User: My target is a bacterial PIN-like protein of the DUF5615 family. What site does my nanobody cover?

Target: MKFLIDECLSPDLVAIARRKGFYESTHITWLGLQSASDWTIVPRAVEDGYVIVTNNTTDFTSLVERETIHAGLVCLNIEPAHMSLNSQKCLFEYALEQLQGEEPINEVLDITLTDKGIRAVRYEWPSRS

Starting nanobody: QVQLVESGGGLVQAGGSLRLSCAASGFTSRNYILAWYRQAPGKEREWVAAIFSMDEDDRYADSVKGRFTISRDNAKNTVYLQMNSLKPEDTAVYYCNVLLFLEDPTVEDYWGQGTQVTVSA

Predicted starting complex, target first:
């Protein structure tokens, strides 16, 4: 399992992933894609087998929906009042605990940090009947 | 400037041994992860082994456990990969990598140019 950290999230999340044994994890900017559109990033990430980590849930869920198969999407939703490097790290560490080392193929792990703590929803995406 | 220079690659018979070296320079941080990765023809780059500077913890991919040993010479800022009982499947370009923890919140990822290891049957 390997993670691709979206450019709006800190590269420190890559360090967390590698410390947890996910050594092929990287950041968008280290692939030279910092100016690329989400339209370019998502198909490449899917083709290369990355679990995408983003704070832009709406755009990324719409884009992975177009893929026949994807390695998974992790959404870190942090209210502006709580946005910090520490909150990003906290949510990402929580995400890694929820995944239990298993690749979330065709799934979304949607994690939200609120005043009341962490909420997580995990579901198949796109939905199949 | 951070520089990573690999050496020690070559051609070897199956069952043989090689030792790769990576000389790392150009950084003063004591908090980093040094790693070896490899890329076989037609495959994606994969992780092989890592050393954590703060924990002195050595980790290995399952495919190389018991055959490969990562070690570090702190005085020379050099990491080694001792590769024993080599198999044709170990044929790849081997890359040295450092994930460097700078002042908060900056983390940087540096790569060497790679060294070819070829294991013949």
């Amino acid at each position: 399992m390997k993670f691709l950290i979206d450019e709006c999230l800190s590269p420190d999340l890559v360090a967390i992933a590698r410390r947890k044994g996910f050594y092929e994890s990287t950041h968008i900017t280290w692939l030279g894609l910092q100016s690329a559109s989400d339209w370019t990033i998502v198909p490449r990430a899917v083709e290369d087998g990355y679990v995408i980590v983003t704070n832009n849930t709406t755009d990324f869920t719409s884009l992975v929906e177009r893929e026949t198969i994807h390695a998974g999407l992790v959404c870190l939703n942090i209210e502006p009042a709580h946005m910090s490097l520490n909150s990003q790290k906290c949510l990402f560490e929580y995400a890694l605990e929820q995944l239990q080392g298993e690749e979330p193929i065709n799934e979304v792990l949607d994690i939200t940090l609120t005043d009341k703590g962490i909420r997580a929803v995990r579901y198949e995406w796109p939905s199949r009947s | 400037q951070v520089q990573l220079v690999e050496s020690g690659g070559g051609l070897v018979q199956a069952g043989g041994s090689l030792r790769l070296s990576c000389a790392a320079s150009g950084f003063t941080s004591r908090n980093y992860i040094l790693a070896w990765y490899r890329q076989a023809p037609g495959k994606e780059r994969e992780w092989v082994a890592a050393i954590f500077s703060m924990d002195e913890d050595d980790r290995y991919a399952d495919s190389v456990k018991g055959r490969f040993t990562i070690s570090r010479d702190n005085a020379k800022n050099t990491v080694y990969l001792q590769m024993n009982s080599l198999k044709p499947e170990d044929t790849a370009v081997y890359y040295c990598n450092v994930l460097l923890f700078l002042e908060d919140p900056t983390v940087e990822d540096y790569w060497g140019q790679g060294t070819q290891v070829t294991v013949s049957a």

Expert: A mostly helical patch including target Ala15, Arg18, Arg19 and Trp30, with Tyr23 on a neighboring loop. All structures and binding outcomes here are predictions, with no measurements behind them. Numbering runs sequentially along each chain, without an antibody scheme.

User: Binder Phe52 in CDR2 lies against target Arg19 and Tyr23, and Pro105 in CDR3 against target Leu85. Would Phe52Glu+Pro105Asn be a step backward?

Expert: Yes, predicted binding worsens sharply, and no reliable pose emerges. Losing either ring could cost packing, but the two effects can't be separated.

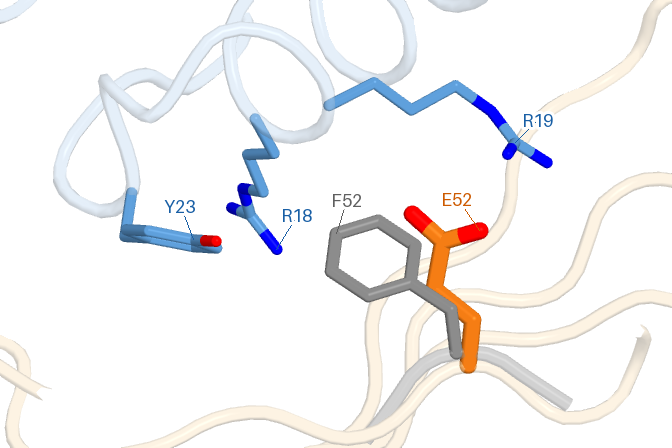
Phe52Glu on the parent's pose near target Arg18, Arg19 and Tyr23, with the old side chain gray, the new one orange and target residues blue. The close-ups each come from a single predicted structure, whose polar contacts are dashed; the text counts only contacts that most of the models share.

User: Arg59 in CDR2 hydrogen-bonds to the backbone of target Arg19. Can you tell me whether Arg59Trp damages the interface?

Expert: Yes, modelled binding suffers badly, leaving the nanobody's placement uncertain. A rigid indole may be unable to reach the backbone as flexible arginine does.

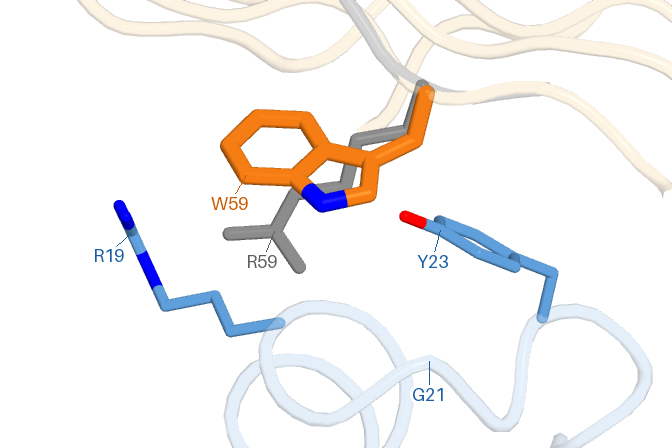
Arg59Trp on the parent's pose, beside target Arg19, Gly21 and Tyr23.

User: Ala50 in CDR2 rests against target Tyr23. After Ala50Trp, how well does the nanobody bind?

Expert: Far less well than before, the prediction suggests, with no convincing pose. Binder Tyr37 and Trp47 already flank that tyrosine, probably leaving little room for another large ring.

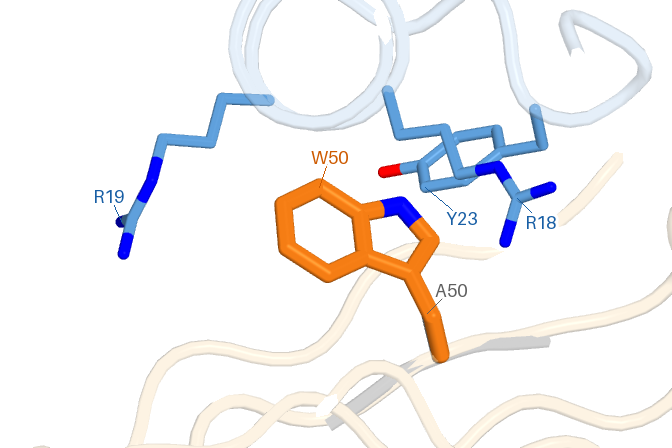
Ala50Trp on the parent's pose, with target Arg18, Arg19 and Tyr23.

User: Asn31 in CDR1 just grazes target Arg19. Is binding better after Asn31Asp, or not?

Expert: Not better; predicted binding is about unchanged. The aspartate forms a salt bridge with that arginine, but the cost of shedding water may cancel the gain. The starting design remains the parent.

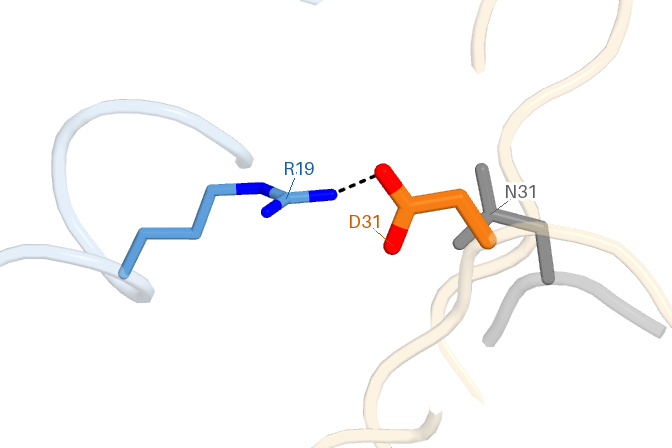
Asn31Asp beside target Arg19.

User: Asp109 in CDR3 forms a salt bridge with target Arg18 and touches target Trp30. Would Asp109Tyr be a step backward?

Expert: Yes, computed binding worsens greatly, and no dependable pose appears. Neutral tyrosine can't replace the charge pairing, which likely explains the loss.

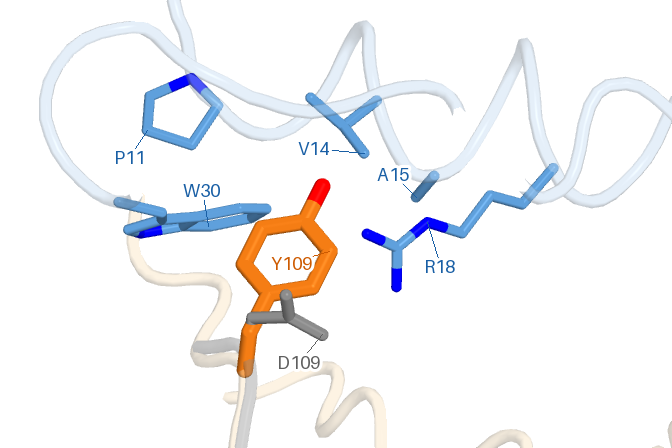
Asp109Tyr on the parent's pose, among target Pro11, Val14, Ala15, Arg18 and Trp30.

User: Back to binder Arg59 and its hydrogen bond to the target Arg19 backbone. Does Arg59Tyr damage the interface?

Expert: Yes, binding is expected to suffer heavily, and the pose is unresolved. Like tryptophan, tyrosine can donate a hydrogen bond, but perhaps not with arginine's reach and geometry.

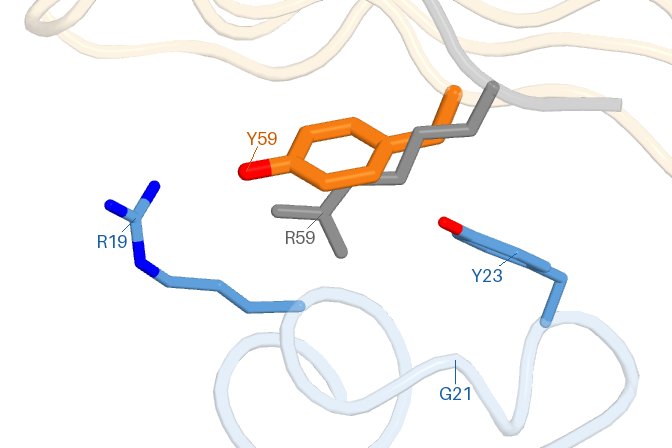
Arg59Tyr near target Arg19, Gly21 and Tyr23.

User: Leu34 in CDR1 has no consistent target contact, while Thr106 in CDR3 brushes target Asp12. After Leu34Met+Thr106Ser, how well does the nanobody bind?

Expert: Better than before, by prediction, so this variant becomes the parent. Binder Met34 still makes no lasting contact and Ser106 still only brushes the target, but binder Asp55 gains a salt bridge with target Arg19. The loops may settle differently, though the local contacts don't explain the gain and neither mutation can be credited alone.

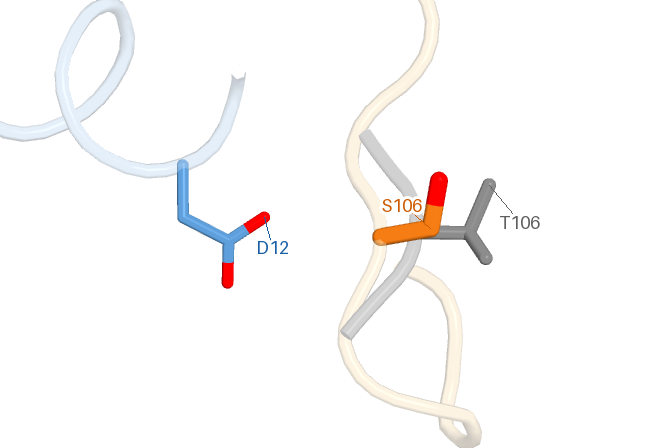
Thr106Ser beside target Asp12.

User: Glu56 in CDR2 has no regular target partner, and binder Pro105 meets target Leu85. Is binding better after Glu56Gly+Pro105Gly, or not?

Expert: It's predicted to be much worse, with no trustworthy pose. Glycine could loosen either loop, making its binding shape costlier to hold.

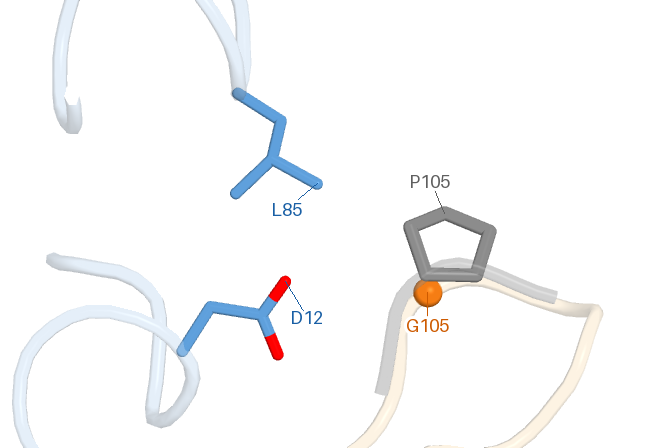
Pro105Gly near target Asp12 and Leu85.

User: Binder Asp109 still pairs with target Arg18, alongside target Trp30. Would Asp109Phe be a step backward?

Expert: Yes, modelled binding falls steeply, without a clear pose. Any aromatic packing on the tryptophan apparently can't make up for the missing carboxylate.

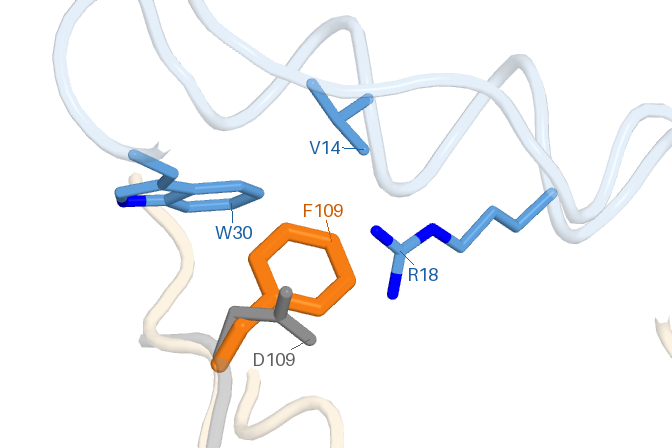
Asp109Phe on the parent's pose, with target Val14, Arg18 and Trp30.

User: Leu99 in CDR3 nestles against target Ala15, Arg18 and Trp30. Can you tell me whether Leu99Met damages the interface?

Expert: Yes, predicted binding suffers severely, and no pose is credible. Both residues are hydrophobic, so leucine's branched shape may fit where the more flexible methionine doesn't.

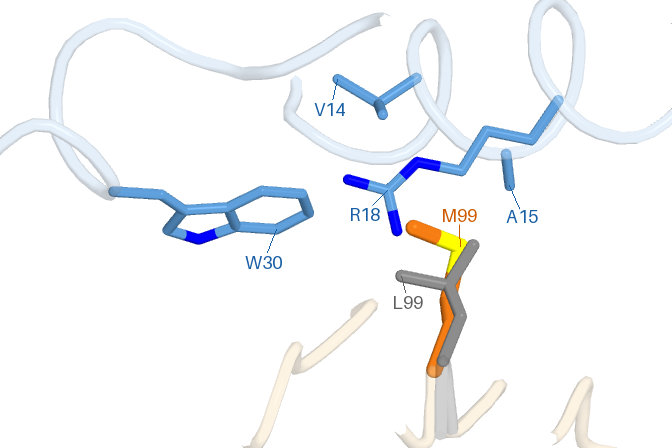
Leu99Met among target Val14, Ala15, Arg18 and Trp30.

User: In this parent, binder Phe52 leans on target Arg19. After Phe52Asp, how well does the nanobody bind?

Expert: It's predicted to bind better, making this the new parent. Binder Asp52 forms a salt bridge with target Arg19, while binder Asp55 loses its own. Binder Asn31 now hydrogen-bonds to that arginine, binder Ile33 packs against it, and binder Arg59 lies against target Tyr23.

A short acid seems well placed to hold the arginine's positive charge. The earlier Phe52Glu variant also put an acid here, so its loss may reflect glutamate's extra length or the accompanying Pro105Asn.

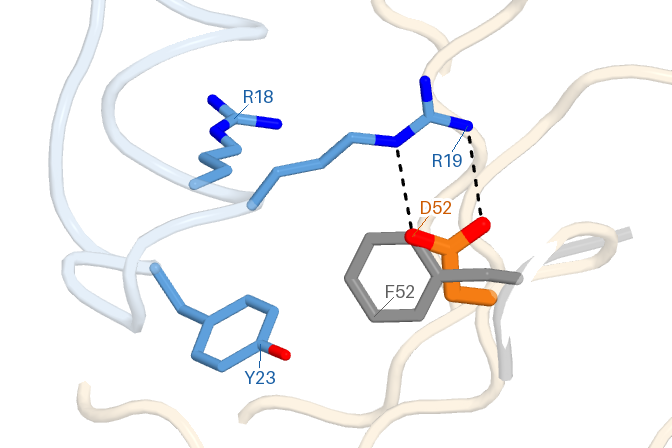
Phe52Asp with target Arg18, Arg19 and Tyr23.

User: Binder Pro105 now only skims target Ser10, Asp12 and Leu85. Is binding better after Pro105Arg, or not?

Expert: No, computed binding is far worse, with no settled pose, despite the nearby target aspartate. Every variant replacing this proline has fared badly, suggesting that its rigidity shapes CDR3, though only this one isolates it.

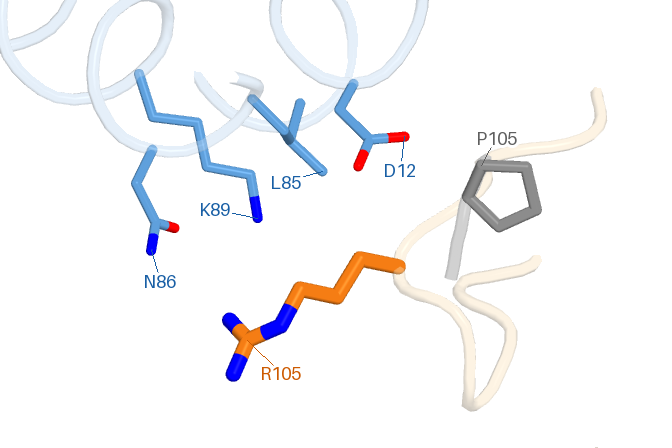
Pro105Arg on the parent's pose, near target Asp12, Leu85, Asn86 and Lys89.

User: Asp104 in CDR3 makes no persistent target contact. Would Asp104Gly be a step backward?

Expert: Yes, a large one in predicted binding, and the pose becomes uncertain. Contacts don't explain this; glycine may make the loop too mobile.

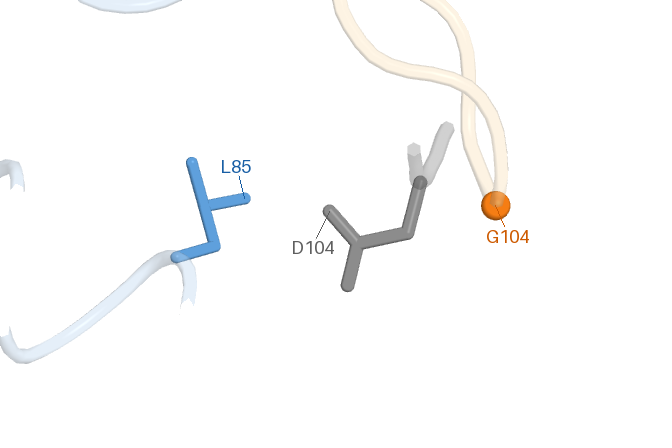
Asp104Gly with target Leu85.

User: Phe101 in CDR3 sits against target Ala15 and Arg19. Does Phe101Ile damage the interface?

Expert: No, it's expected to benefit binding, and this variant becomes the parent. Isoleucine keeps the contact with target Ala15 but gives up target Arg19. Binder Asp52 and Met54 now pack against that arginine, and binder Ile33 reaches target Arg18. The smaller side chain may let its neighbors close in.

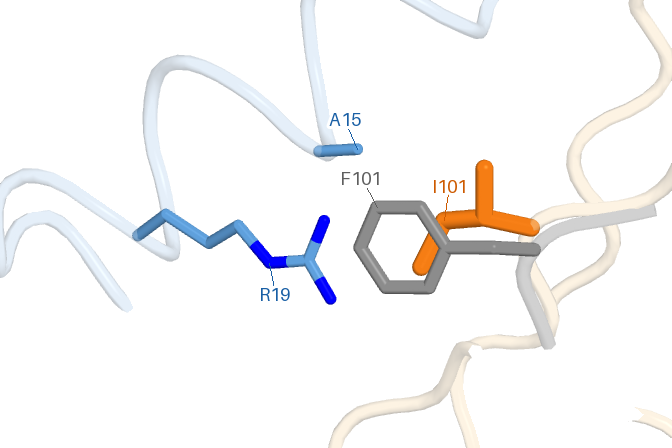
Phe101Ile beside target Ala15 and Arg19.

User: Binder Asp109 retains its contacts with target Arg18 and Trp30. After Asp109Trp, how well does the nanobody bind?

Expert: Much less well, according to the prediction. The pose changes, with the new tryptophan against target Glu79, His82, Thr114 and Asp115. Added bulk and lost charge probably disfavor the original site.

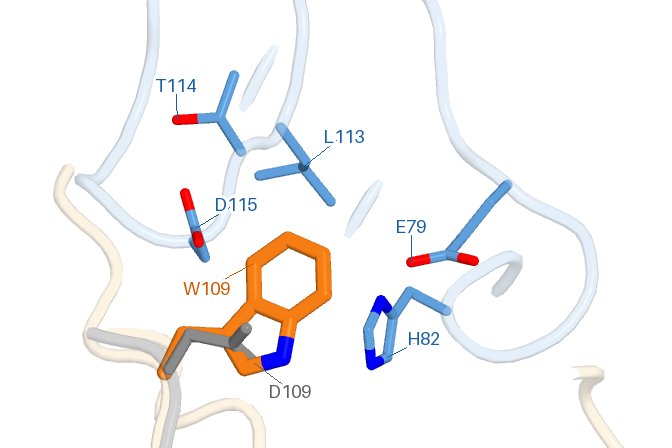
Asp109Trp near target Glu79, His82, Thr114 and Asp115, with the parent laid onto the variant's pose.

User: And if that same aspartate facing target Arg18 becomes arginine, is binding better after Asp109Arg, or not?

Expert: No, it's modelled as far worse. The nanobody again sits differently, its new arginine forming salt bridges with target Glu79 and Asp115. Repulsion from target Arg18 likely compounds the loss of the original pairing, and the new bridges don't appear to compensate.

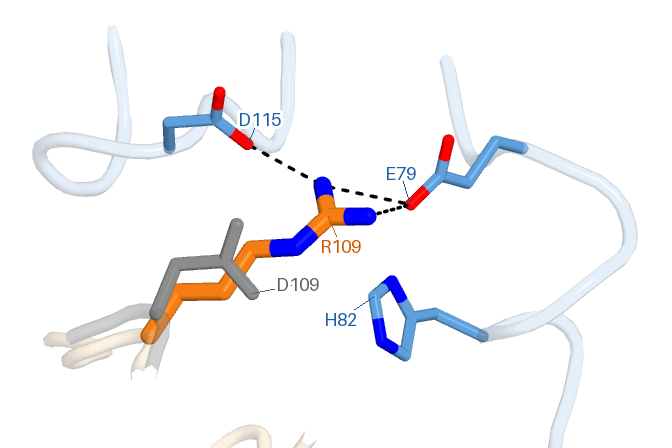
Asp109Arg near target Glu79, His82 and Asp115, with the parent laid onto the variant's pose.

User: Which design comes out best overall?

Expert: The one carrying Leu34Met+Phe52Asp+Phe101Ile+Thr106Ser. It is predicted to bind far better than the start, with a confidently modelled interface.

Final nanobody: QVQLVESGGGLVQAGGSLRLSCAASGFTSRNYIMAWYRQAPGKEREWVAAIDSMDEDDRYADSVKGRFTISRDNAKNTVYLQMNSLKPEDTAVYYCNVLLILEDPSVEDYWGQGTQVTVSA

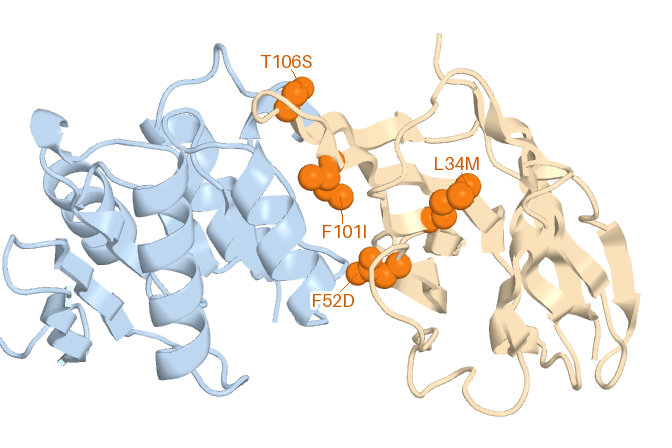
The whole final complex, with the target pale blue, the binder pale orange and side chains differing from the start as orange spheres.

User: What does this target want from a binder?

Expert: The predictions favor short acids facing its two arginines: binder Asp109 for target Arg18, and binder Asp52 for target Arg19, supported by binder Asn31, Ile33 and Met54. They favor branched hydrophobic residues, binder Leu99 and Ile101, over target Ala15. Around target Tyr23, they favor keeping binder Ala50 small and Arg59 long and flexible, beside framework Tyr37 and Trp47, which no variant tests.

They also favor retaining binder Met34 and Ser106 as a pair, along with Asp104 and Pro105, which may shape CDR3. In the binder, they argue against aromatics at 59 or 109, a positive charge at 109, tryptophan at 50, methionine at 99 and glycine in the middle of CDR3.